# A helical minibinder against a tail assembly chaperone

The starting design is a 93-residue minibinder that rests its first, second and fourth helices against a largely helical surface of its target, a tail assembly chaperone. All structures and outcomes here are computed, and none has been confirmed by experiment.

Target sequence: MTNILKQFDTVGASNQGAWLHLQLPDNGGPAYLDEAQKKPLRLKIKGPDSDEWTAFQRKAAKKNQDELEEDDNASVDADLFARMTLDTENIPDESGEGTRGKSYDELYQLYLDYKDIRIQALRFVLKRSNFTQPQQSG

Starting design: MDKEEIEELIELVIQLILYVRFFFRYGDYFLEDFKEFVKDSYEDYKDDEEMKKLIEAVEEFVKEQKDGDNNEEDRKEILKLLNKALKELEEKQ

Backbone model:
């Protein structure tokens, strides 16, 4: 009998991350590369109790109002989400002919270029229920 | 009030500050998420008179935004209020 208290380890679940299945911006439908729907566009992102989010949260809260322009900078959010993204699935590269890797530079550019993807990542991270279980296939 | 309760309140205020900032950056895409968080926060803290007043101020800010008039002055006022509350809580530690 496993210890039910492990289900409440939200820090562990956040650091292991969870898969976000990207949605199409105009209808909310799940995004796939193929008509057979076997290649979902997914990003594995750390949760709100992760070290990266916690540090960002405290740093952002300490800035005064006069620094609002820095807070509105897409590069700050892109850096954050690039550092929080652990893996990718079926994300096209810039040319559309290949697959984008999971290096910091490739992820940073992805999040910088696509505001909608930043918004989806933000919503995903802020919803704690997305991170209640480790993402493991058996 | 013990340190764990103060830390919990500090985390709430930080989250409210972040929601205001993300709403300002992402606008209508984030509005419903913001409303839901404020509603949940109110239900969780309505018995704490100081936090209740703070959350009600944020709720009023959010309601004004759905009229389509995103006033920069209102944003600065609510962030100033939240930062003041954060500083006061940190001084209690």
């Amino acid at each position: 009998m496993t210890n039910i208290l492990k289900q409440f380890d939200t820090v562990g679940a956040s650091n292991q991350g969870a898969w976000l299945h990207l949605q199409l911006p105009d209808n909310g439908g799940p995004a796939y590369l193929d008509e057979a729907q076997k290649k979902p566009l997914r990003l594995k992102i750390k949760g709100p109790d992760s070290d990266e989010w916690t540090a960002f949260q405290r740093k952002a809260a300490k800035k005064n109002q006069d620094e609002l322009e820095e807070d509105d900078n897409a590069s700050v959010d892109a850096d954050l989400f690039a550092r929080m993204t652990l893996d990718t699935e079926n994300i096209p590269d810039e040319s559309g002919e290949g697959t984008r890797g999971k290096s910091y530079d490739e992820l940073y550019q992805l999040y910088l270029d696509y505001k909608d993807i930043r918004i989806q990542a933000l919503r995903f991270v802020l919803k704690r229920s997305n991170f209640t279980q480790p993402q493991q296939s058996g | 009030m013990d340190k764990e309760e103060i830390e919990e309140l500090i985390e709430l205020v930080i989250q409210l500050i972040l929601y205001v900032r993300f709403f300002f950056r992402y606008g209508d895409y984030f509005l419903e998420d913001f409303k839901e968080f404020v509603k949940d926060s109110y239900e969780d803290y309505k018995d704490d008179e100081e936090m209740k007043k703070l959350i009600e101020a944020v709720e009023e800010f959010v309601k004004e935004q759905k009229d389509g008039d995103n006033n920069e002055e209102d944003r600065k006022e609510i962030l100033k209020l939240l930062n003041k509350a954060l500083k006061e809580l940190e001084e209690k530690q």

On binder helix 1, I14 and L18 lie against target Q57, while F22 sits among target W53, F56 and L122. Binder R21 and R25 form salt bridges with target D71 and D77, respectively, and binder Y26 hydrogen-bonds to target D77 and R118. Helix 2 covers the target from I119 to L126, and helix 4 reaches target K62, Q65, L68 and D72.

Each variant is made from, and compared with, the best design so far, called the template.

## Helix 1 and the neighboring part of helix 2

L18V makes predicted binding essentially no different, and the template keeps its leucine. Binder L18 rests on target Q57, whereas the shorter, branched valine also meets target W53 and F56. The added aromatic neighbors bring no evident advantage.

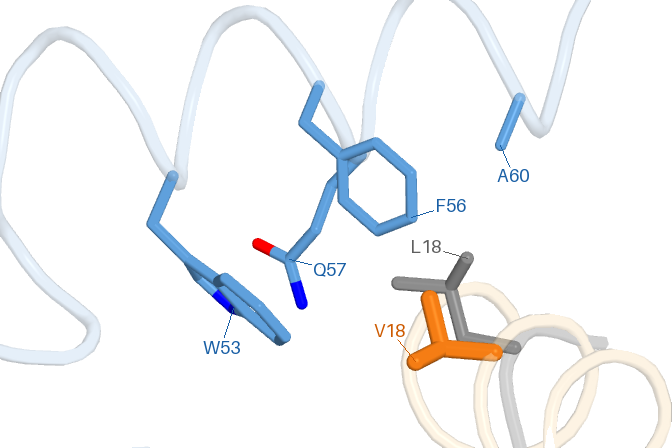
Binder change L18V, with the old side chain in gray, the new one in orange, and target W53, F56, Q57 and A60 in blue. The close-ups each come from a single predicted structure, whose polar contacts are dashed; a bond that most other predictions lack is treated as absent in the text.

Once E32D is introduced, the design is predicted to bind about as tightly as before, so the template stands. Neither acid at this helix 2 position keeps a steady hold on the target. Elsewhere, binder R75 loses its salt bridge to target D72 without apparent cost.

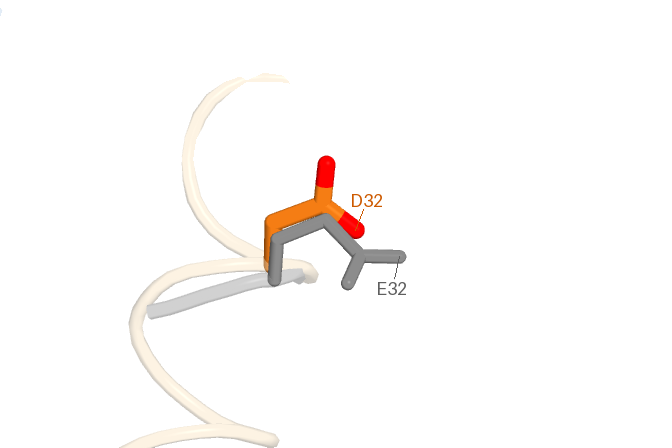
Binder change E32D, with no target residue near enough to be drawn.

Given Y26M, binding is expected to diminish. The binder tyrosine lies against target K115, I119 and L122 while hydrogen-bonding to D77 and R118. The variant cannot be placed reliably, so its contacts are unknown, but methionine has neither ring nor hydroxyl and probably cannot serve both roles.

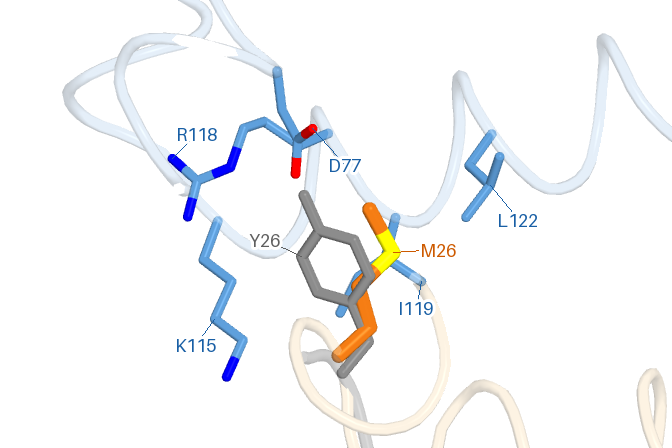
Binder change Y26M beside target D77, K115, R118, I119 and L122.

The predicted affinity conferred by I14W trails that of the template. Binder I14 fits against Q57, R58 and A61 along a target helix, and no dependable arrangement emerges with tryptophan. The indole may be too bulky for this close approach between helices.

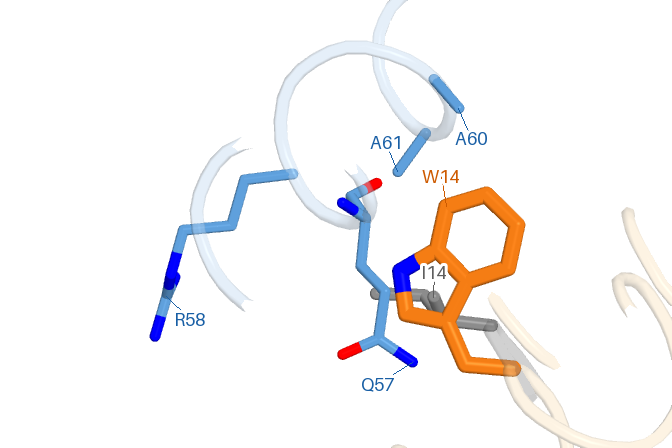
Binder change I14W beside target Q57, R58, A60 and A61.

In the F22E variant, modelled recognition of the target is far poorer than in the template. The binder phenylalanine occupies a hydrophobic patch formed by target W53, F56 and L122. The glutamate variant's placement is uncertain, but exchanging a ring for a charge that prefers water would plausibly be costly here.

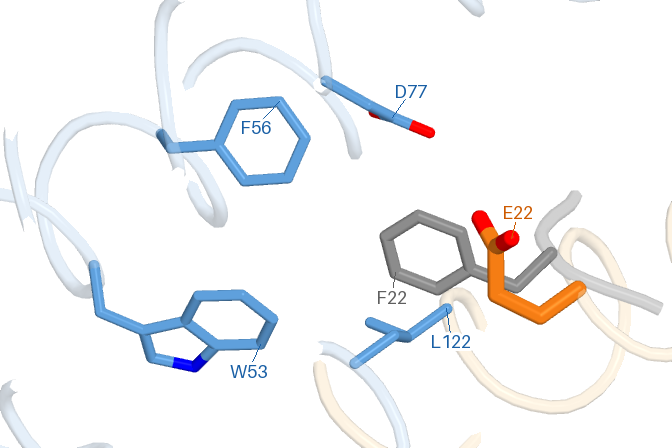
Binder change F22E with target W53, F56, D77 and L122.

With I14S, predicted binding deteriorates relative to the template. Serine retains the contact with target Q57 but gives up R58 and A61, and a new contact between binder L18 and target W53 does not compensate. Taken with the tryptophan result, this suggests that position 14 suits a medium-sized hydrophobic side chain.

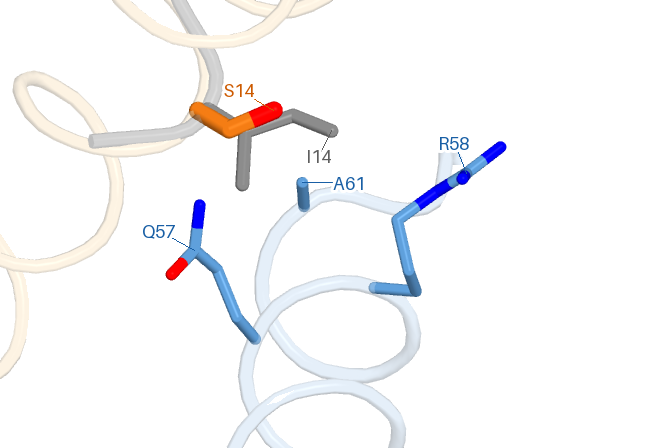
Binder change I14S beside target Q57, R58 and A61.

## Helix 2 and the contacts around target L122

F34V makes predicted binding stronger, and this variant becomes the template. Neither residue at this helix 2 position contacts the target consistently. Elsewhere, binder F24 comes to rest on target L68, and binder R75 loses its salt bridge to target D72. An adjustment of the binder's own packing is possible, but the contacts do not settle the cause.

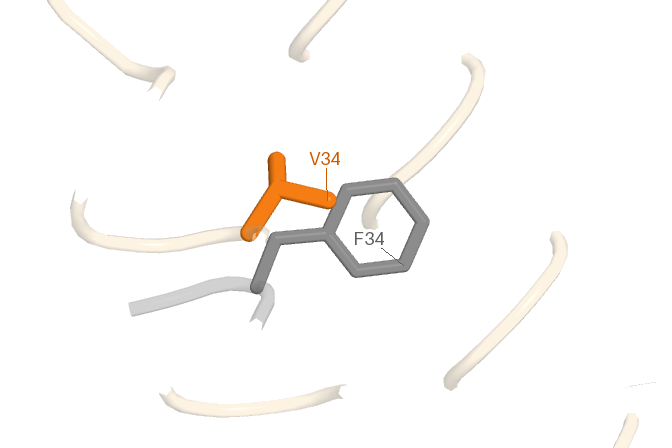
Binder change F34V, with no target residue close enough to show.

Once D33L is introduced, the design becomes a far weaker binder in the prediction. Leucine still lies against target R123 but cannot form the aspartate's salt bridge, and binder F24 also leaves target L68. Since contact with the arginine survives, the negative charge is probably what matters at this helix 2 position.

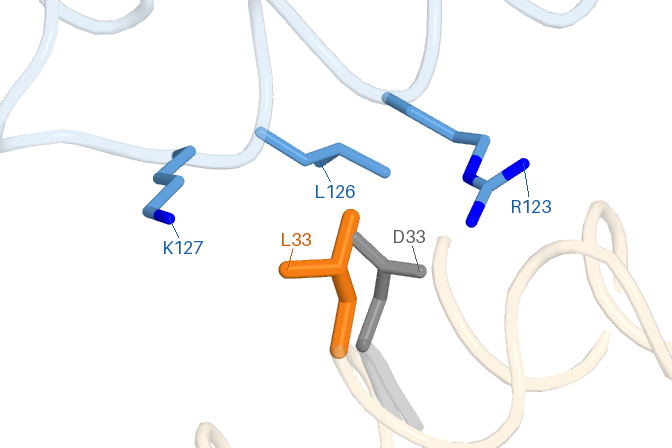
Binder change D33L near target R123, L126 and K127, with the old binder overlaid on the new pose.

Given Q15S, the expectation is diminished binding. The glutamine on binder helix 1 only grazes target Q57, and serine makes no lasting contact. So small a difference does not readily explain the decline.

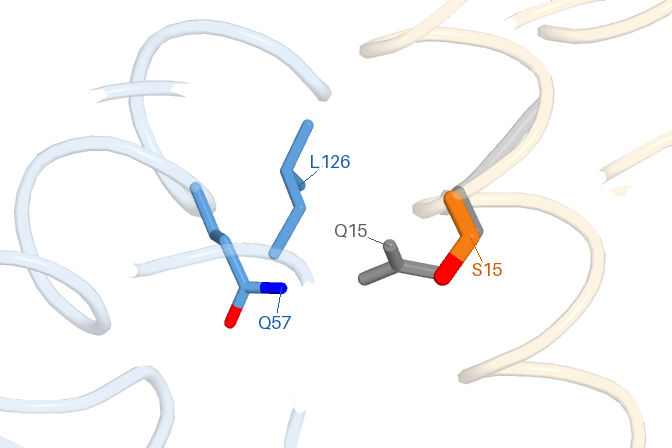
Binder change Q15S with target Q57 and L126.

The computed affinity conferred by Y26W together with L86V falls far below that of the template, and the complex has no trustworthy arrangement. Tryptophan lacks the hydroxyl that suits binder Y26 to target D77 and R118, whereas L86, on binder helix 4, merely brushes target A61. The tyrosine change is the likelier cause, although neither change is tested alone.

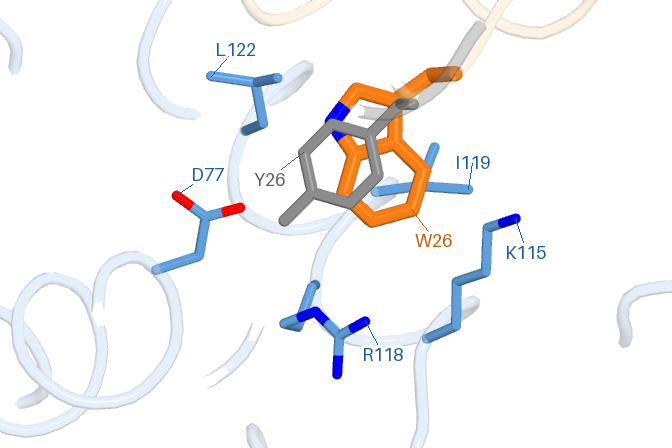
Binder change Y26W beside target D77, K115, R118, I119 and L122.

In the F22I variant, predicted recognition is poorer than in the template. Isoleucine keeps target L122 but no longer reaches W53 or F56. Binder L18 also loses target F56, while binder F30 gains target I119 and R123. Hydrophobicity alone appears insufficient at position 22, where a flat ring can extend to the target's aromatic residues.

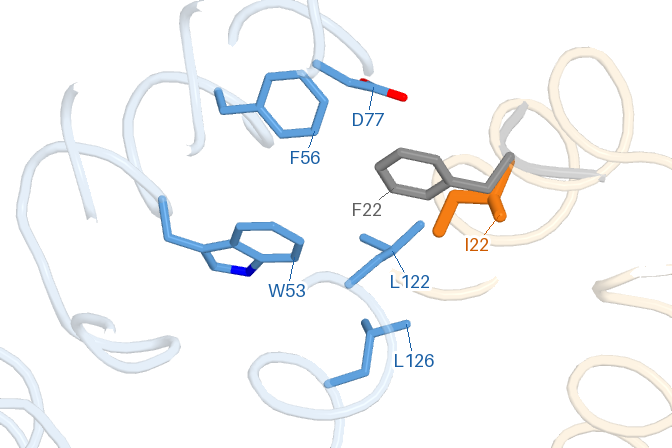
Binder change F22I with target W53, F56, D77, L122 and L126.

## The flanks at target K63 and L126

With N83Q, predicted binding improves, and the change joins F34V in the template. The asparagine on binder helix 4 scarcely reaches target A61 and K63, but glutamine hydrogen-bonds to the backbone of both. Its extra methylene seems to bring the amide within range where the target helix gives way to a loop. The gain comes even though binder F24 loses its contact with target L68.

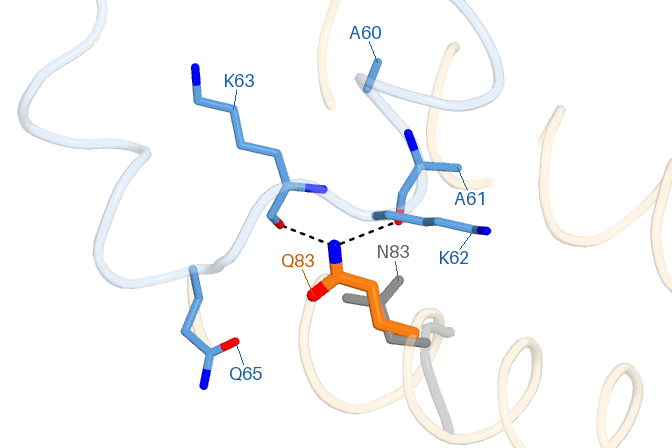
Binder change N83Q beside target A60, A61, K62, K63 and Q65.

F30W makes little difference to predicted binding and is not carried forward. Phenylalanine on binder helix 2 covers target L122 and L126, and tryptophan spreads onto I119 and R123 as well. There is room for the larger ring, but covering the leucines may already supply most of the benefit.

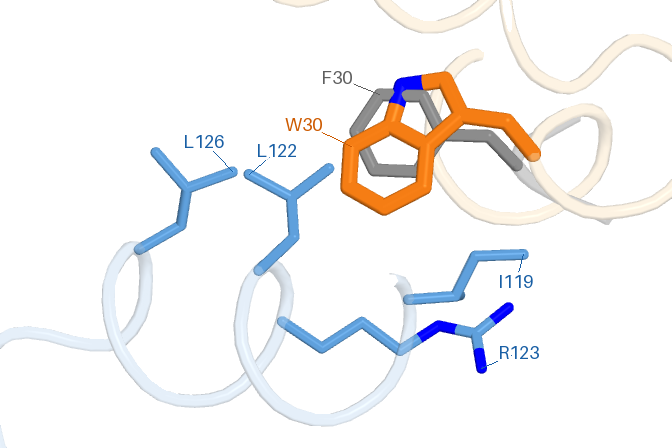
Binder change F30W against target I119, L122, R123 and L126.

## Along helix 1 and across to its neighbors

Once I14S and Q15S are introduced together, the design is predicted to become a far weaker binder. Binder S14 keeps target Q57 but loses R58 and A61, while S15 replaces glancing contacts with a hydrogen bond to target Q57. Binder D33 also loses its packing against target R123. Each change was unfavorable alone in an earlier template, so both probably contribute.

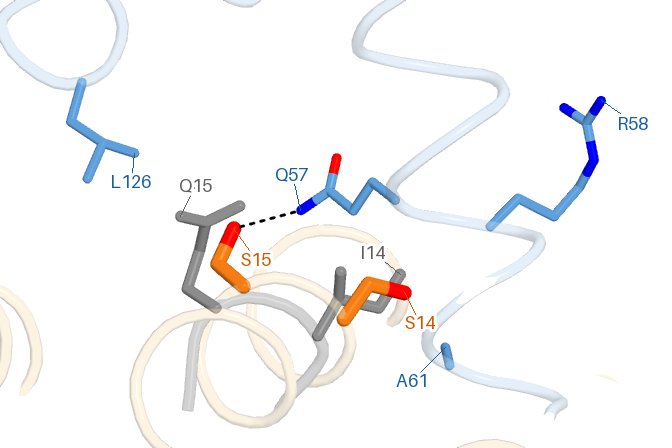
Binder changes I14S and Q15S with target Q57, R58, A61 and L126.

Given F22D, binding is expected to be greatly diminished. The ring that meets target W53, F56 and L122 is gone, and the binder's position becomes uncertain. As with glutamate, a carboxylate appears badly matched to this nonpolar patch.

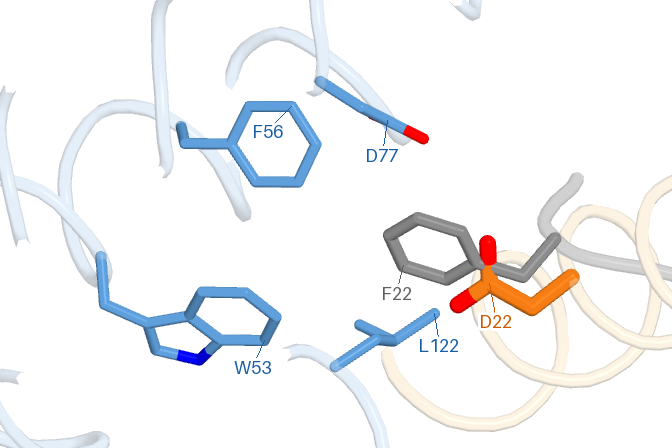
Binder change F22D with target W53, F56, D77 and L122.

The predicted affinity conferred by R21I with F30H trails that of the template by a wide margin. Binder I21 still rests on target A60 and L68 but lacks the arginine's salt bridge to D71. The more polar histidine at binder position 30 leaves target L122 and L126 and only skims R123. Uncovering those leucines is a plausible cost, though the effects of the two changes cannot be separated.

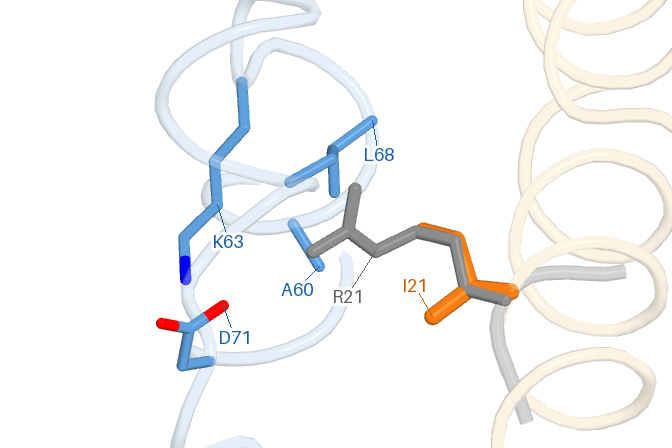
Binder change R21I beside target A60, K63, L68 and D71.

In the variant combining L18V and R21Q, modelled recognition improves, and both changes enter the template. Binder V18 keeps target Q57 but loses F56. Binder Q21 gives up target L68 and the D71 salt bridge, stays against A60 and hydrogen-bonds to its backbone. Binder Y29 meanwhile loses its contact with target K115 and its backbone hydrogen bond to R123.

L18V alone was neutral in the starting design, which hints at a role for the glutamine, but R21Q is never isolated and the gain belongs to the pair. The D71 salt bridge appears dispensable.

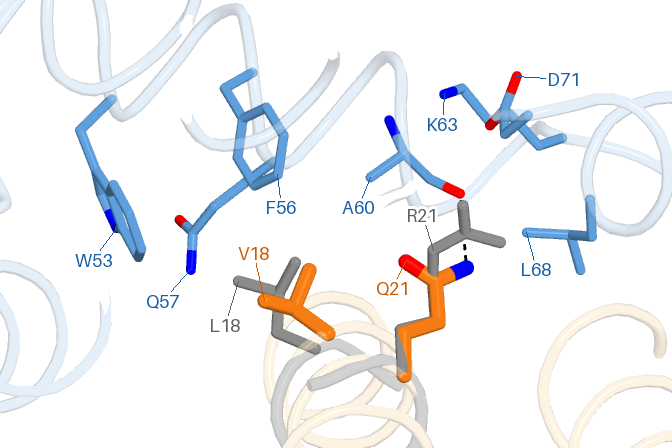
Binder changes R21Q and L18V with target W53, F56, Q57, A60, K63, L68 and D71.

With Q15N and R25Y, predicted binding deteriorates. Binder N15 turns a faint contact with target Q57 into a hydrogen bond. Binder Y25 stays against target N73 and bonds to the backbone of A74, but forfeits the arginine's salt bridge to D77. Elsewhere, binder Y29 regains its backbone bond to target R123, and binder Q21 loses its packing against target A60. The lost charge pair may outweigh the new bonds, though either change could be responsible.

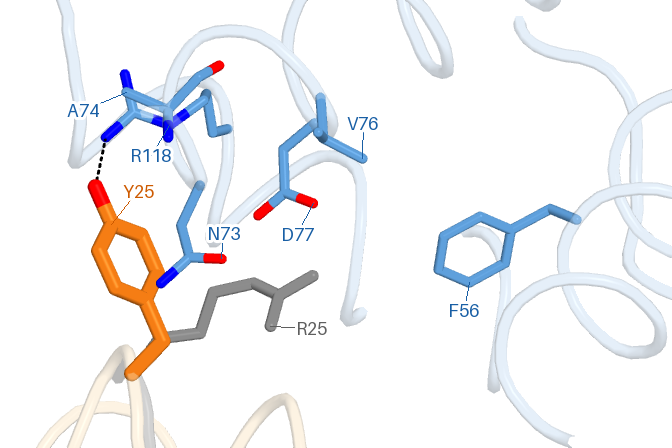
Binder change R25Y with target F56, N73, A74, V76, D77 and R118.

Q83W makes predicted binding far weaker, and the template keeps its glutamine. On binder helix 4, tryptophan lies against target K63, N64 and L68, but the hydrogen bonds to the A61 and K63 backbone disappear. Together with the asparagine comparison, this suggests that the site rewards an amide of sufficient reach more than bulk.

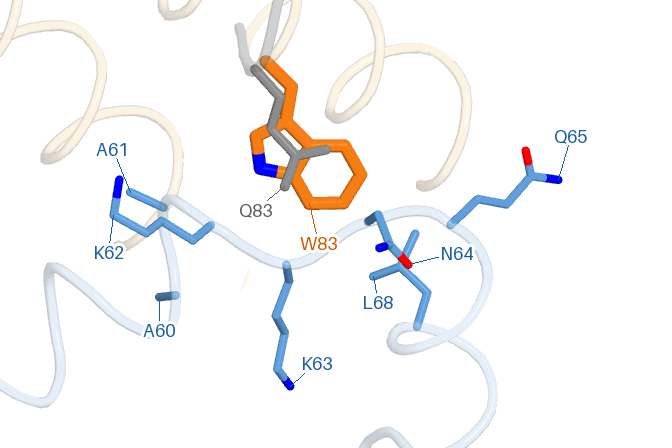
Binder change Q83W beside target A60, A61, K62, K63, N64, Q65 and L68.

## The whole interface

The best design overall carries L18V, R21Q, F34V and N83Q. Its predicted binding is far better than that of the starting design, and its interface is modelled with confidence.

Final design: MDKEEIEELIELVIQLIVYVQFFFRYGDYFLEDVKEFVKDSYEDYKDDEEMKKLIEAVEEFVKEQKDGDNNEEDRKEILKLLQKALKELEEKQ

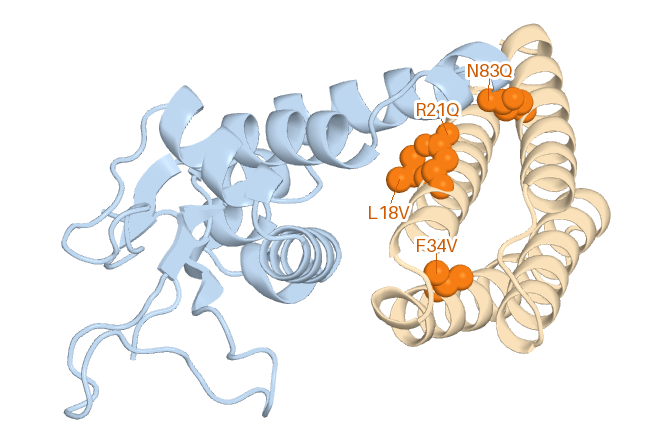
The final complex, with the target in pale blue, the binder in pale orange, and side chains that differ from the start as orange spheres.

The predictions favor an aromatic center on the binder: phenylalanine at 22 against target W53, F56 and L122, and tyrosine at 26 for packing and for hydrogen bonds to target D77 and R118. Beside these, they favor phenylalanine or tryptophan at binder position 30 over target L122 and L126, and a medium-sized hydrophobic residue at 14 against target Q57 and A61.

Around this center, the favored polar residues are aspartate at binder position 33 for target R123, glutamine at 83 for the target backbone at A61 and K63, and, less certainly, arginine at 25 for target D77. Binder Q21, which bonds to the backbone of target A60, is favored in combination with V18. Binder Q15 and V34 are also preferred, for reasons the contacts leave open.

The predictions disfavor acids at binder position 22, leucine in place of the charge at 33, bulk at 83, very small or very large residues at 14, and loss of the tyrosine at 26. Touching more of the target is no gain in itself, as the tryptophans at 30 and 83 illustrate: the favored side chains match the local surface in both reach and chemistry.